# Reading the interface of a minibinder against a GNAT acetyltransferase

The target is an acetyltransferase (GNAT) family protein from Candidatus Izimaplasma: MYEVKFINSMDEFLDATQIILLLKDQMEYIGSPKTNEQLMKTIQLAFKQENAYLLVISDNSHVIGFAFFNIAIGMESAGKYLWLNEMHIHKNYRSKGYGKILFEEMRKWCEENQVVRIMGMADDSEERTKNFYKQQGAEIYKQDIISFKLKK

The starting design is a minibinder of 64 residues: MTREEKREDLAKNMKDIAEILAELQGAKVAEYKLHFGEDEVRIDYVIEREDGSRKKKSLSAPVD

The predicted pose of the binder on its target:
Amino acid sequence: MYEVKFINSMDEFLDATQIILLLKDQMEYIGSPKTNEQLMKTIQLAFKQENAYLLVISDNSHVIGFAFFNIAIGMESAGKYLWLNEMHIHKNYRSKGYGKILFEEMRKWCEENQVVRIMGMADDSEERTKNFYKQQGAEIYKQDIISFKLKK
Amino acid sequence: MTREEKREDLAKNMKDIAEILAELQGAKVAEYKLHFGEDEVRIDYVIEREDGSRKKKSLSAPVD
């Protein structure tokens, strides 16, 4: 049995160990390792903002997965859109439908909050990830990213 | 890693995370106790703010 809920503050962050370890594994996988402190400070910033969210799916005390996303306002979207920054399912829970459940809860939240578009990025080599989003109805296309590194 | 090594690594991370959680709330970990279960590790800890007030906290995570 699973539960899906938002985590809104450090006091509510009872799943911190599991979420941070999942994030560390992902950052290592993509070649951008982070420390516990770097990740925790980033989450603290999100809890202080009105437009950043951490949505967790869990089975009792076991984190199944999470979505971390930001709400922005876009002229092209003519409204609010969701930027899906991270979405991950623990390896022991993959291919059991939990990713779809988490995404559907996020989509339902979007409808309730007048969010008109969900956007994100997938590495071109990540076929499983791209296929997952296609199954959820995503249109996948390529554009160049313009990136300036401003701070060490 | 062996399961025992995984438990120790998890505990080390849990202690570090507990300390960071306290620091981000303007407090420090005054004391803690690790509990090693067969399939999970739990840390029970007490944070103390500068004014001397204390609060009990807990984190748990599965070994895997």
């Amino acid at each position: 049995m699973y539960e899906v809920k938002f985590i809104n503050s450090m006091d509510e962050f009872l799943d911190a160990t599991q979420i941070i370890l999942l994030l560390k594994d992902q950052m290592e996988y993509i070649g951008s390792p982070k420390t516990n402190e770097q990740l925790m400070k980033t989450i603290q910033l999100a809890f202080k903002q009105e437009n950043a969210y951490l949505l967790v799916i869990s089975d009792n005390s076991h984190v199944i997965g999470f979505a971390f996303f930001n709400i922005a306002i876009g002229m092209e979207s003519a409204g609010k859109y969701l930027w899906l920054n991270e979405m991950h399912i623990h390896k022991n829970y993959r291919s059991k439908g939990y990713g779809k459940i988490l995404f559907e809860e996020m989509r339902k939240w979007c409808e309730e909050n007048q969010v008109v578009r969900i956007m994100g990025m997938a590495d071109d080599s990540e076929e499983r990830t791209k296929n997952f989003y296609k199954q959820q109805g995503a249109e996948i296309y390529k554009q160049d990213i313009i990136s300036f590194k401003l701070k060490k | 890693m062996t399961r025992e090594e995984k438990r120790e690594d998890l505990a080390k991370n849990m202690k570090d995370i507990a300390e960071i959680l306290a620091e981000l709330q303007g407090a420090k970990v005054a004391e803690y106790k690790l509990h090693f279960g067969e399939d999970e590790v739990r840390i029970d800890y007490v944070i103390e703010r500068e004014d001397g007030s204390r609060k009990k906290k807990s984190l748990s995570a599965p070994v895997d």

The site is largely helical. The binder's first helix lies across the target's Thr17, Ile20, Leu21 and Met40, a mostly nonpolar patch bordered by Lys24, Asn36 and Glu37. The binder's third strand runs past target Leu14 and Gln18 toward His62.

All structures and binding outcomes here are computed, not measured. Each round mutates the baseline, meaning the best design so far.

## The first helix and the C-terminal strand

Would the N13Q+D64N variant outcompete the starting design for the target?

Result: Plausibly not; they are predicted to be evenly matched, so the baseline stays. Binder Gln13 does what asparagine did, resting against target Leu21 and hydrogen bonding to Lys24 and Asn36. At the binder's tail, Asn64 gains a hydrogen bond to target His90, with no clear benefit for the pair.

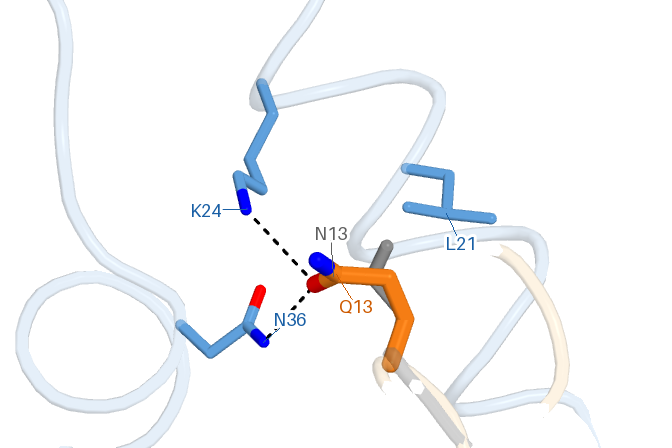
N13Q is shown with the old side chain in gray, the new one in orange, and target Leu21, Lys24 and Asn36 in blue. Each close-up shows one of several predicted models, with close polar atoms joined by dashes; the description keeps to bonds found in a majority of the models.

What happens to binding in the L24M+D64N variant?

Result: It is predicted to go up, and both mutations enter the baseline. Binder Met24 lies against target Met40, Lys41 and Gln44, as leucine did, though a backbone hydrogen bond to Gln44 disappears. Binder Asn64 touches and hydrogen bonds to target His90. Since D64N also appeared in the tie, flexible methionine may be the useful change, but neither mutation is tested alone.

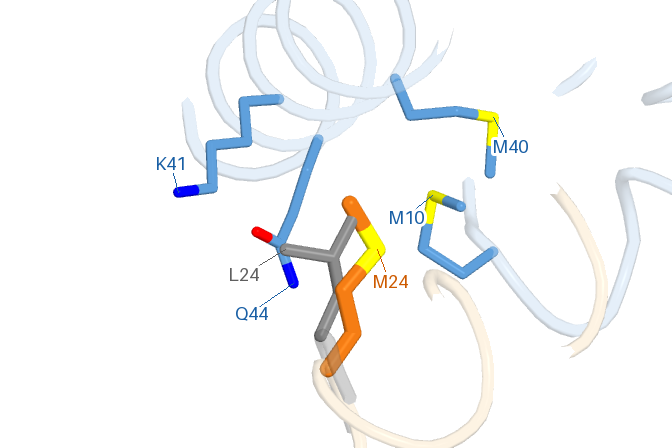
L24M is shown among target Met10, Met40, Lys41 and Gln44.

Is binding preserved, improved, or reduced following L59M+A61Y?

Result: Greatly reduced, by prediction. No reliable bound arrangement emerges. In the baseline, binder Leu59 only grazes the target, while little Ala61 sits against target Thr17. A tyrosine ring may not fit there, although the methionine could share the blame.

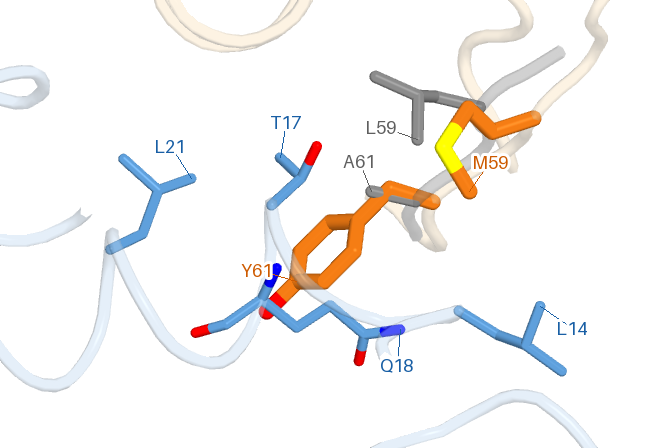
L59M+A61Y is laid onto the earlier design's pose beside target Leu14, Thr17, Gln18 and Leu21.

Which tag suits the D16T variant: better, worse or tie?

Result: Worse, by a wide predicted margin. Binder Asp16 hydrogen bonds to target Asn36, whereas threonine hardly reaches it. The branched side chain probably cannot place its hydroxyl where the carboxylate accepted that bond.

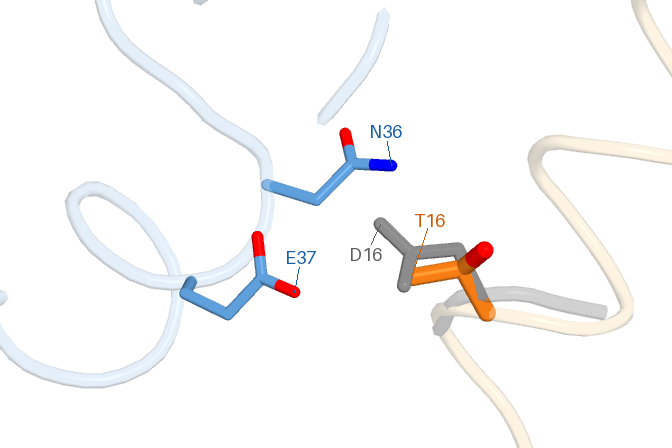
D16T is shown next to target Asn36 and Glu37.

## Around the target's Leu21, Asn36 and Met40

How does N13Y look for binding?

Result: Poor; modelled binding deteriorates sharply. Binder Asn13 touches target Leu21 while hydrogen bonding to Lys24 and Asn36. With tyrosine, the binder cannot be placed with confidence, which suggests that a large ring is no substitute for a compact amide between those polar partners.

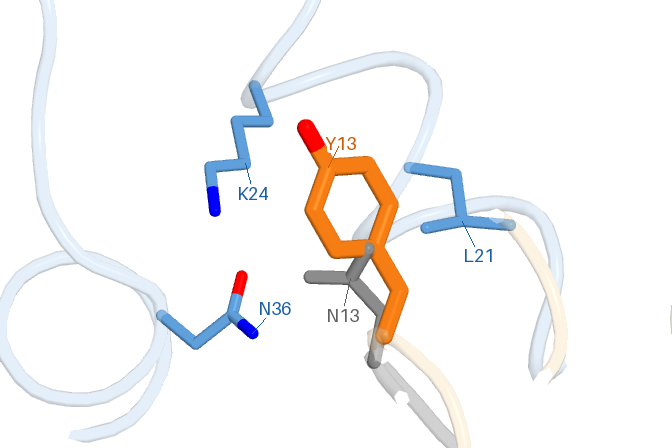
N13Y is shown with target Leu21, Lys24 and Asn36.

Would the N13I+M24N variant outcompete the baseline?

Result: No, it is expected to lose heavily. Its position on the target is uncertain, so we reason from the old contacts. Isoleucine cannot make the side-chain hydrogen bonds of binder Asn13, and asparagine offers target Met40 less nonpolar surface than binder Met24 does. Either loss could matter.

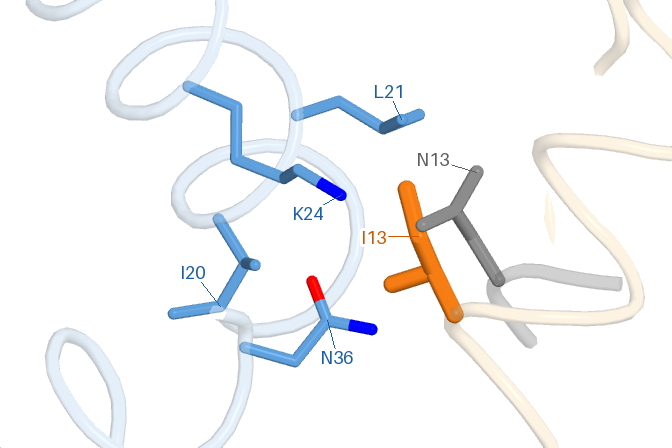
N13I is shown near target Ile20, Leu21, Lys24 and Asn36.

What happens to binding with N13D+N64Y?

Result: It likely goes down, according to the prediction. Binder Asp13 keeps its contacts with target Leu21 and Asn36 and forms a salt bridge with Lys24. Binder Tyr64 lies against target His90 and Tyr93, trading the hydrogen bond to His90 for one to the backbone of Val63. These reasonable-looking contacts do not explain the decline.

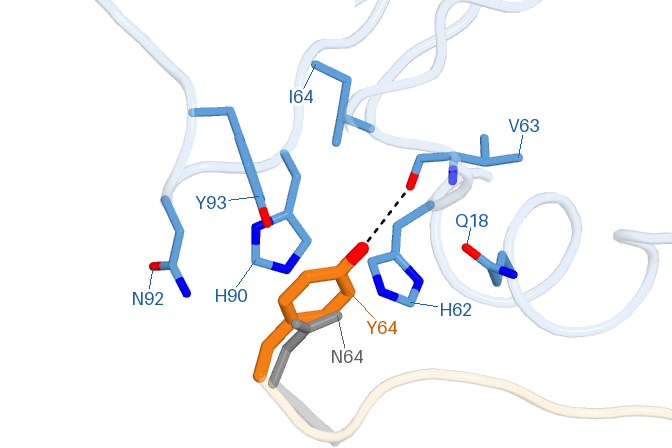
N64Y is shown amid target residues including His62, Val63, His90 and Tyr93.

Does M14L+L21V preserve, improve, or reduce binding?

Result: It reduces predicted binding severely. Binder residue 14 moves from target Thr17 to Leu21, and binder residue 21 from target Met40 to Leu14. The binder's strand also loses contacts with target Thr17 and Gln18. Both mutations keep nonpolar character, so their altered shapes may be shifting how the binder sits.

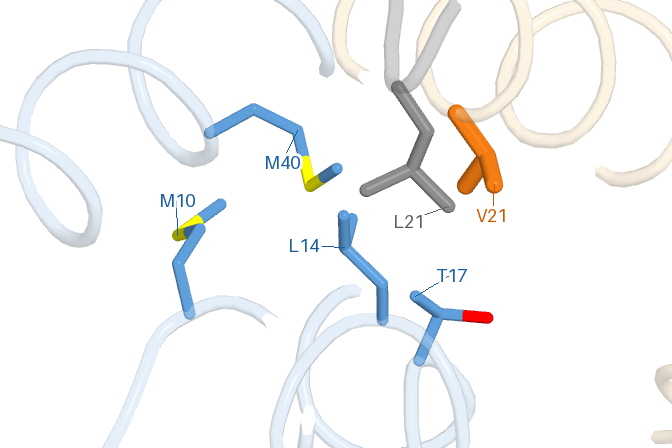
L21V is shown with target Met10, Leu14, Thr17 and Met40.

Should I17V+I20K be tagged better, worse or tie?

Result: Far worse in the computation, with no dependable pose. Binder Ile17 normally contacts target Thr17, Ile20 and Asn36, while binder Ile20 covers target Asn36, Glu37 and Met40. Lysine might seem a good partner for Glu37, but shrinking one isoleucine and replacing the other with a charge probably disrupts the central packing.

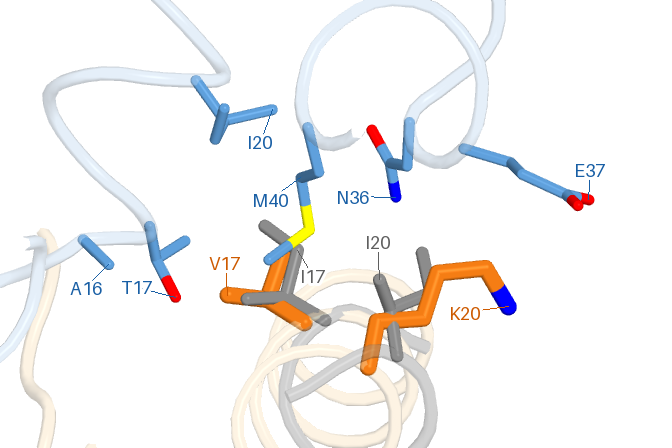
I17V+I20K is shown facing target Ala16, Thr17, Ile20, Asn36, Glu37 and Met40.

## The helix face over the target's Thr17

How does M14H look for binding?

Result: Promising: predicted binding improves, and His14 joins the baseline. Methionine only rested against target Thr17; histidine keeps that contact and adds a hydrogen bond. Threonine carries both a methyl and a hydroxyl, so a polar ring plausibly suits it better. On the strand, binder Ser60 gains a backbone hydrogen bond with target Gln18.

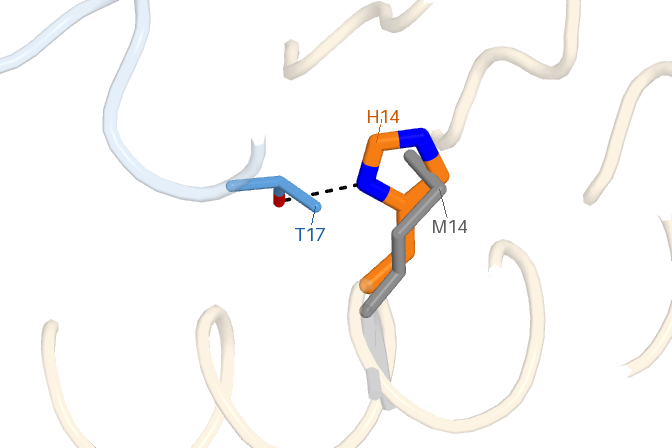
M14H is shown beside target Thr17.

Would I17A+N64S outcompete this baseline?

Result: No, it is predicted to fall far behind. No convincing complex is found. Alanine removes most of the binder side chain that lay among target Thr17, Ile20 and Asn36, probably leaving a cavity. Serine at the tail may also be too short to reach target His90, and we cannot separate the two effects.

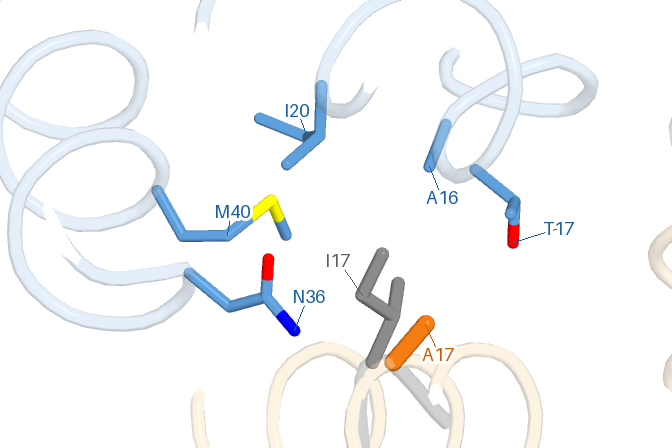
I17A is laid onto the earlier design's pose with target Ala16, Thr17, Ile20, Asn36 and Met40.

What becomes of binding in the D16T+A61L variant?

Result: It is expected to drop steeply, and the bound geometry is unresolved. The baseline uses Asp16 to hydrogen bond to target Asn36 and Ala61 to touch target Gln18. D16T was already very costly alone, so this round tells us little about the leucine.

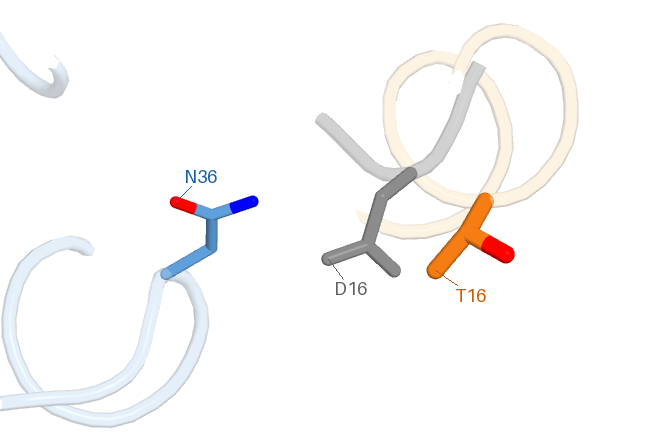
D16T is laid onto the earlier design's pose next to target Asn36.

Is binding preserved, improved, or reduced following H14L?

Result: Reduced, as modelled. Leucine still touches target Thr17 but cannot hydrogen bond to it, and the bond between binder Ser60 and target Gln18 goes too. Histidine has now beaten both methionine and leucine in single mutations, supporting the inference that its polar contact matters.

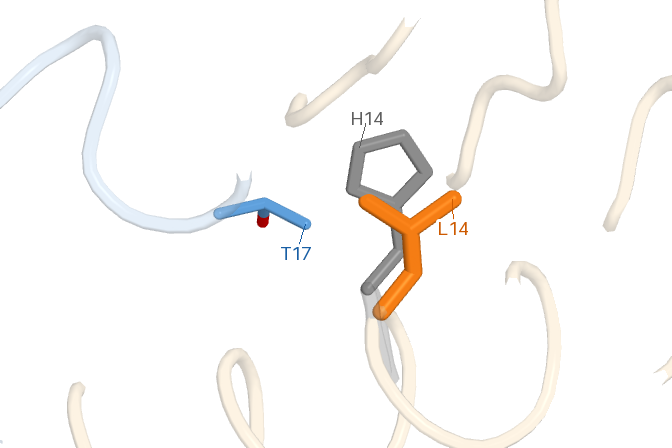
H14L is shown against target Thr17.

## The strand, the tail and the helix's polar contacts

Which tag does S58T+P62Y earn: better, worse or tie?

Result: Better, by prediction, and both mutations are carried forward. Binder Thr58 settles against target Leu14, which serine only brushed. Binder Tyr62 keeps proline's contact with target His62, adds Ser61, and makes a backbone hydrogen bond with Gln18, while binder Ser60 loses its own. Elsewhere, binder Ile17 reaches target Met40, and binder Lys55 pairs with target Glu12. Threonine's extra methyl and the release of proline's backbone constraint could each contribute.

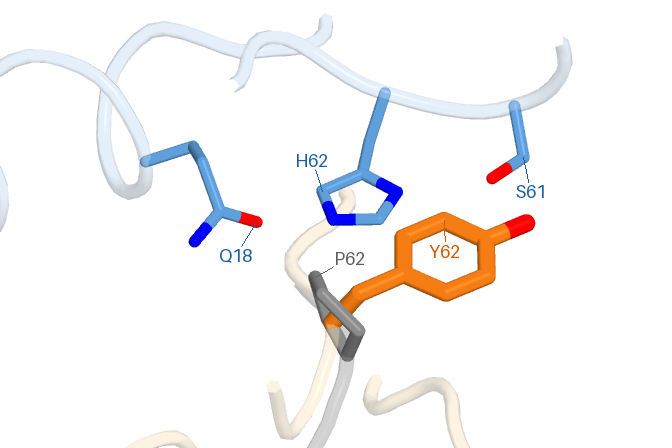
P62Y is shown with target Gln18, Ser61 and His62.

How does binding look with A61Q?

Result: Poor; the computed loss is large. Binder Ala61 sits against target Thr17 in this baseline, whereas glutamine lies against Gln18. Binder Tyr62 loses its backbone hydrogen bond with that residue, and binder Asn64 loses packing with target His90 and a hydrogen bond to Tyr93. The extra bulk appears to displace both strand and tail.

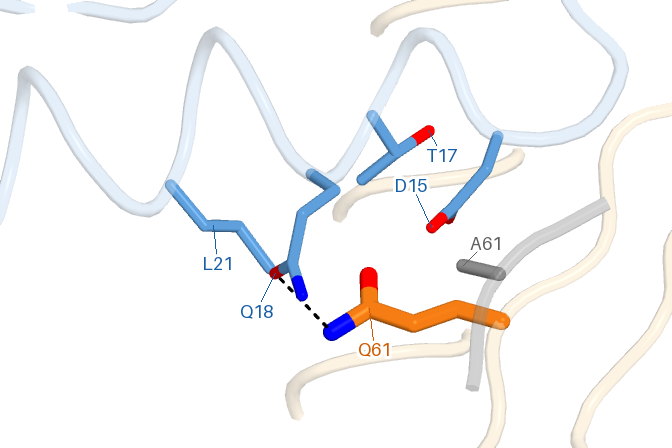
A61Q is shown among target Asp15, Thr17, Gln18 and Leu21.

Would Y62P+N64D outcompete the baseline for the target?

Result: No, the prediction is that it would lose. Both mutations restore starting residues. Binder Pro62 touches target Gln18 and His62 but lacks the backbone hydrogen bond, perhaps because proline has no amide hydrogen. Binder Asp64 scarcely meets the target, where asparagine bonded to target His62, His90 and Tyr93. Either reversal may be responsible.

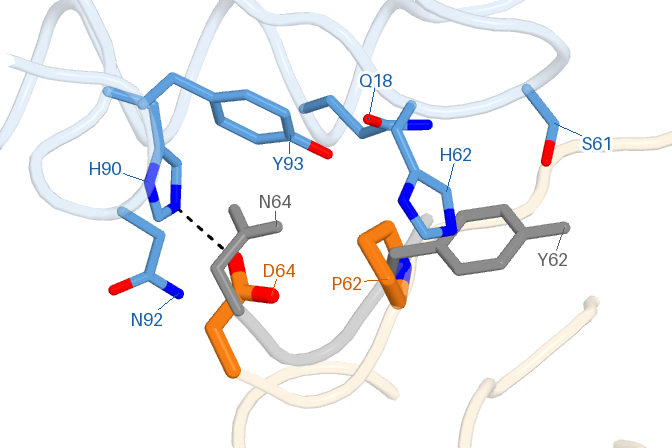
Y62P+N64D is shown with target Gln18, Ser61, His62, His90, Asn92 and Tyr93.

What happens to binding in the N13T+H14E variant?

Result: It is predicted to go down a long way. Binder Thr13 still touches target Leu21, and binder Glu14 still touches target Thr17, but their predecessors' hydrogen bonds to Asn36 and Thr17 are gone. Binder Ile17 also loses contact with target Thr17. Packing alone seems insufficient for this pair of positions.

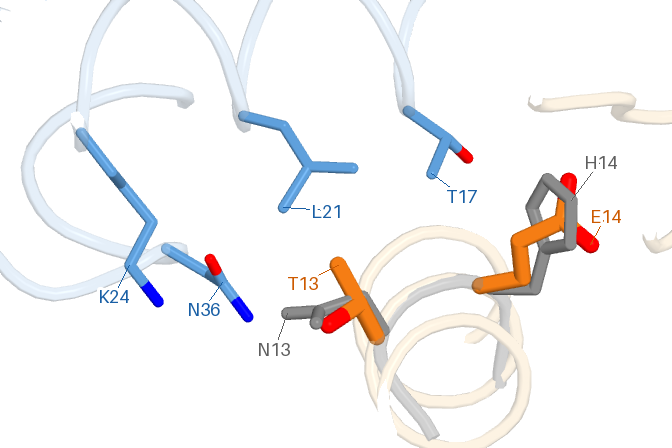
N13T+H14E is shown near target Thr17, Leu21, Lys24 and Asn36.

## The whole interface

The best design carries M14H+L24M+S58T+P62Y+D64N. Its modelled interface is confident, and it is predicted to bind far better than the start.

Its sequence is: MTREEKREDLAKNHKDIAEILAEMQGAKVAEYKLHFGEDEVRIDYVIEREDGSRKKKTLSAYVN

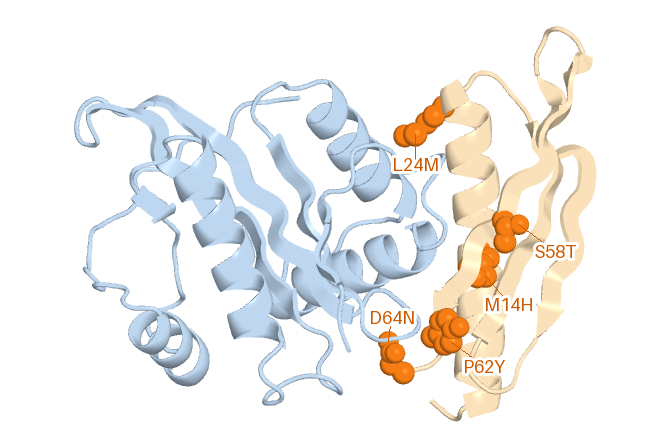
The final complex is shown with the target in pale blue, the binder in pale orange, and side chains that differ from the start as orange spheres.

So what does this target want? The predictions favor a binder helix with a substantial nonpolar face, made of Ile17, Ile20, Leu21 and Met24, gathered around target Met40. Beside it they favor well-placed hydrogen bonds: binder Asn13 and Asp16 to target Asn36, and binder His14 to target Thr17. Single mutations support all three, though glutamine appears tolerable at position 13.

Along the binder's strand, they favor a small residue at 61, with Thr58 against target Leu14, Tyr62 beside target Gln18 and His62, and a neutral Asn64 by target His90 and Tyr93. The evidence for Thr58, Tyr62 and Asn64, like that for the nonpolar face, comes from paired mutations.

The predictions argue against bulk at binder position 61, tyrosine at 13, leucine at 14, threonine at 16, and trimming or charging the central isoleucines. Even a new salt bridge is no guarantee of better predicted binding, so judge each mutation by what happens across the whole interface.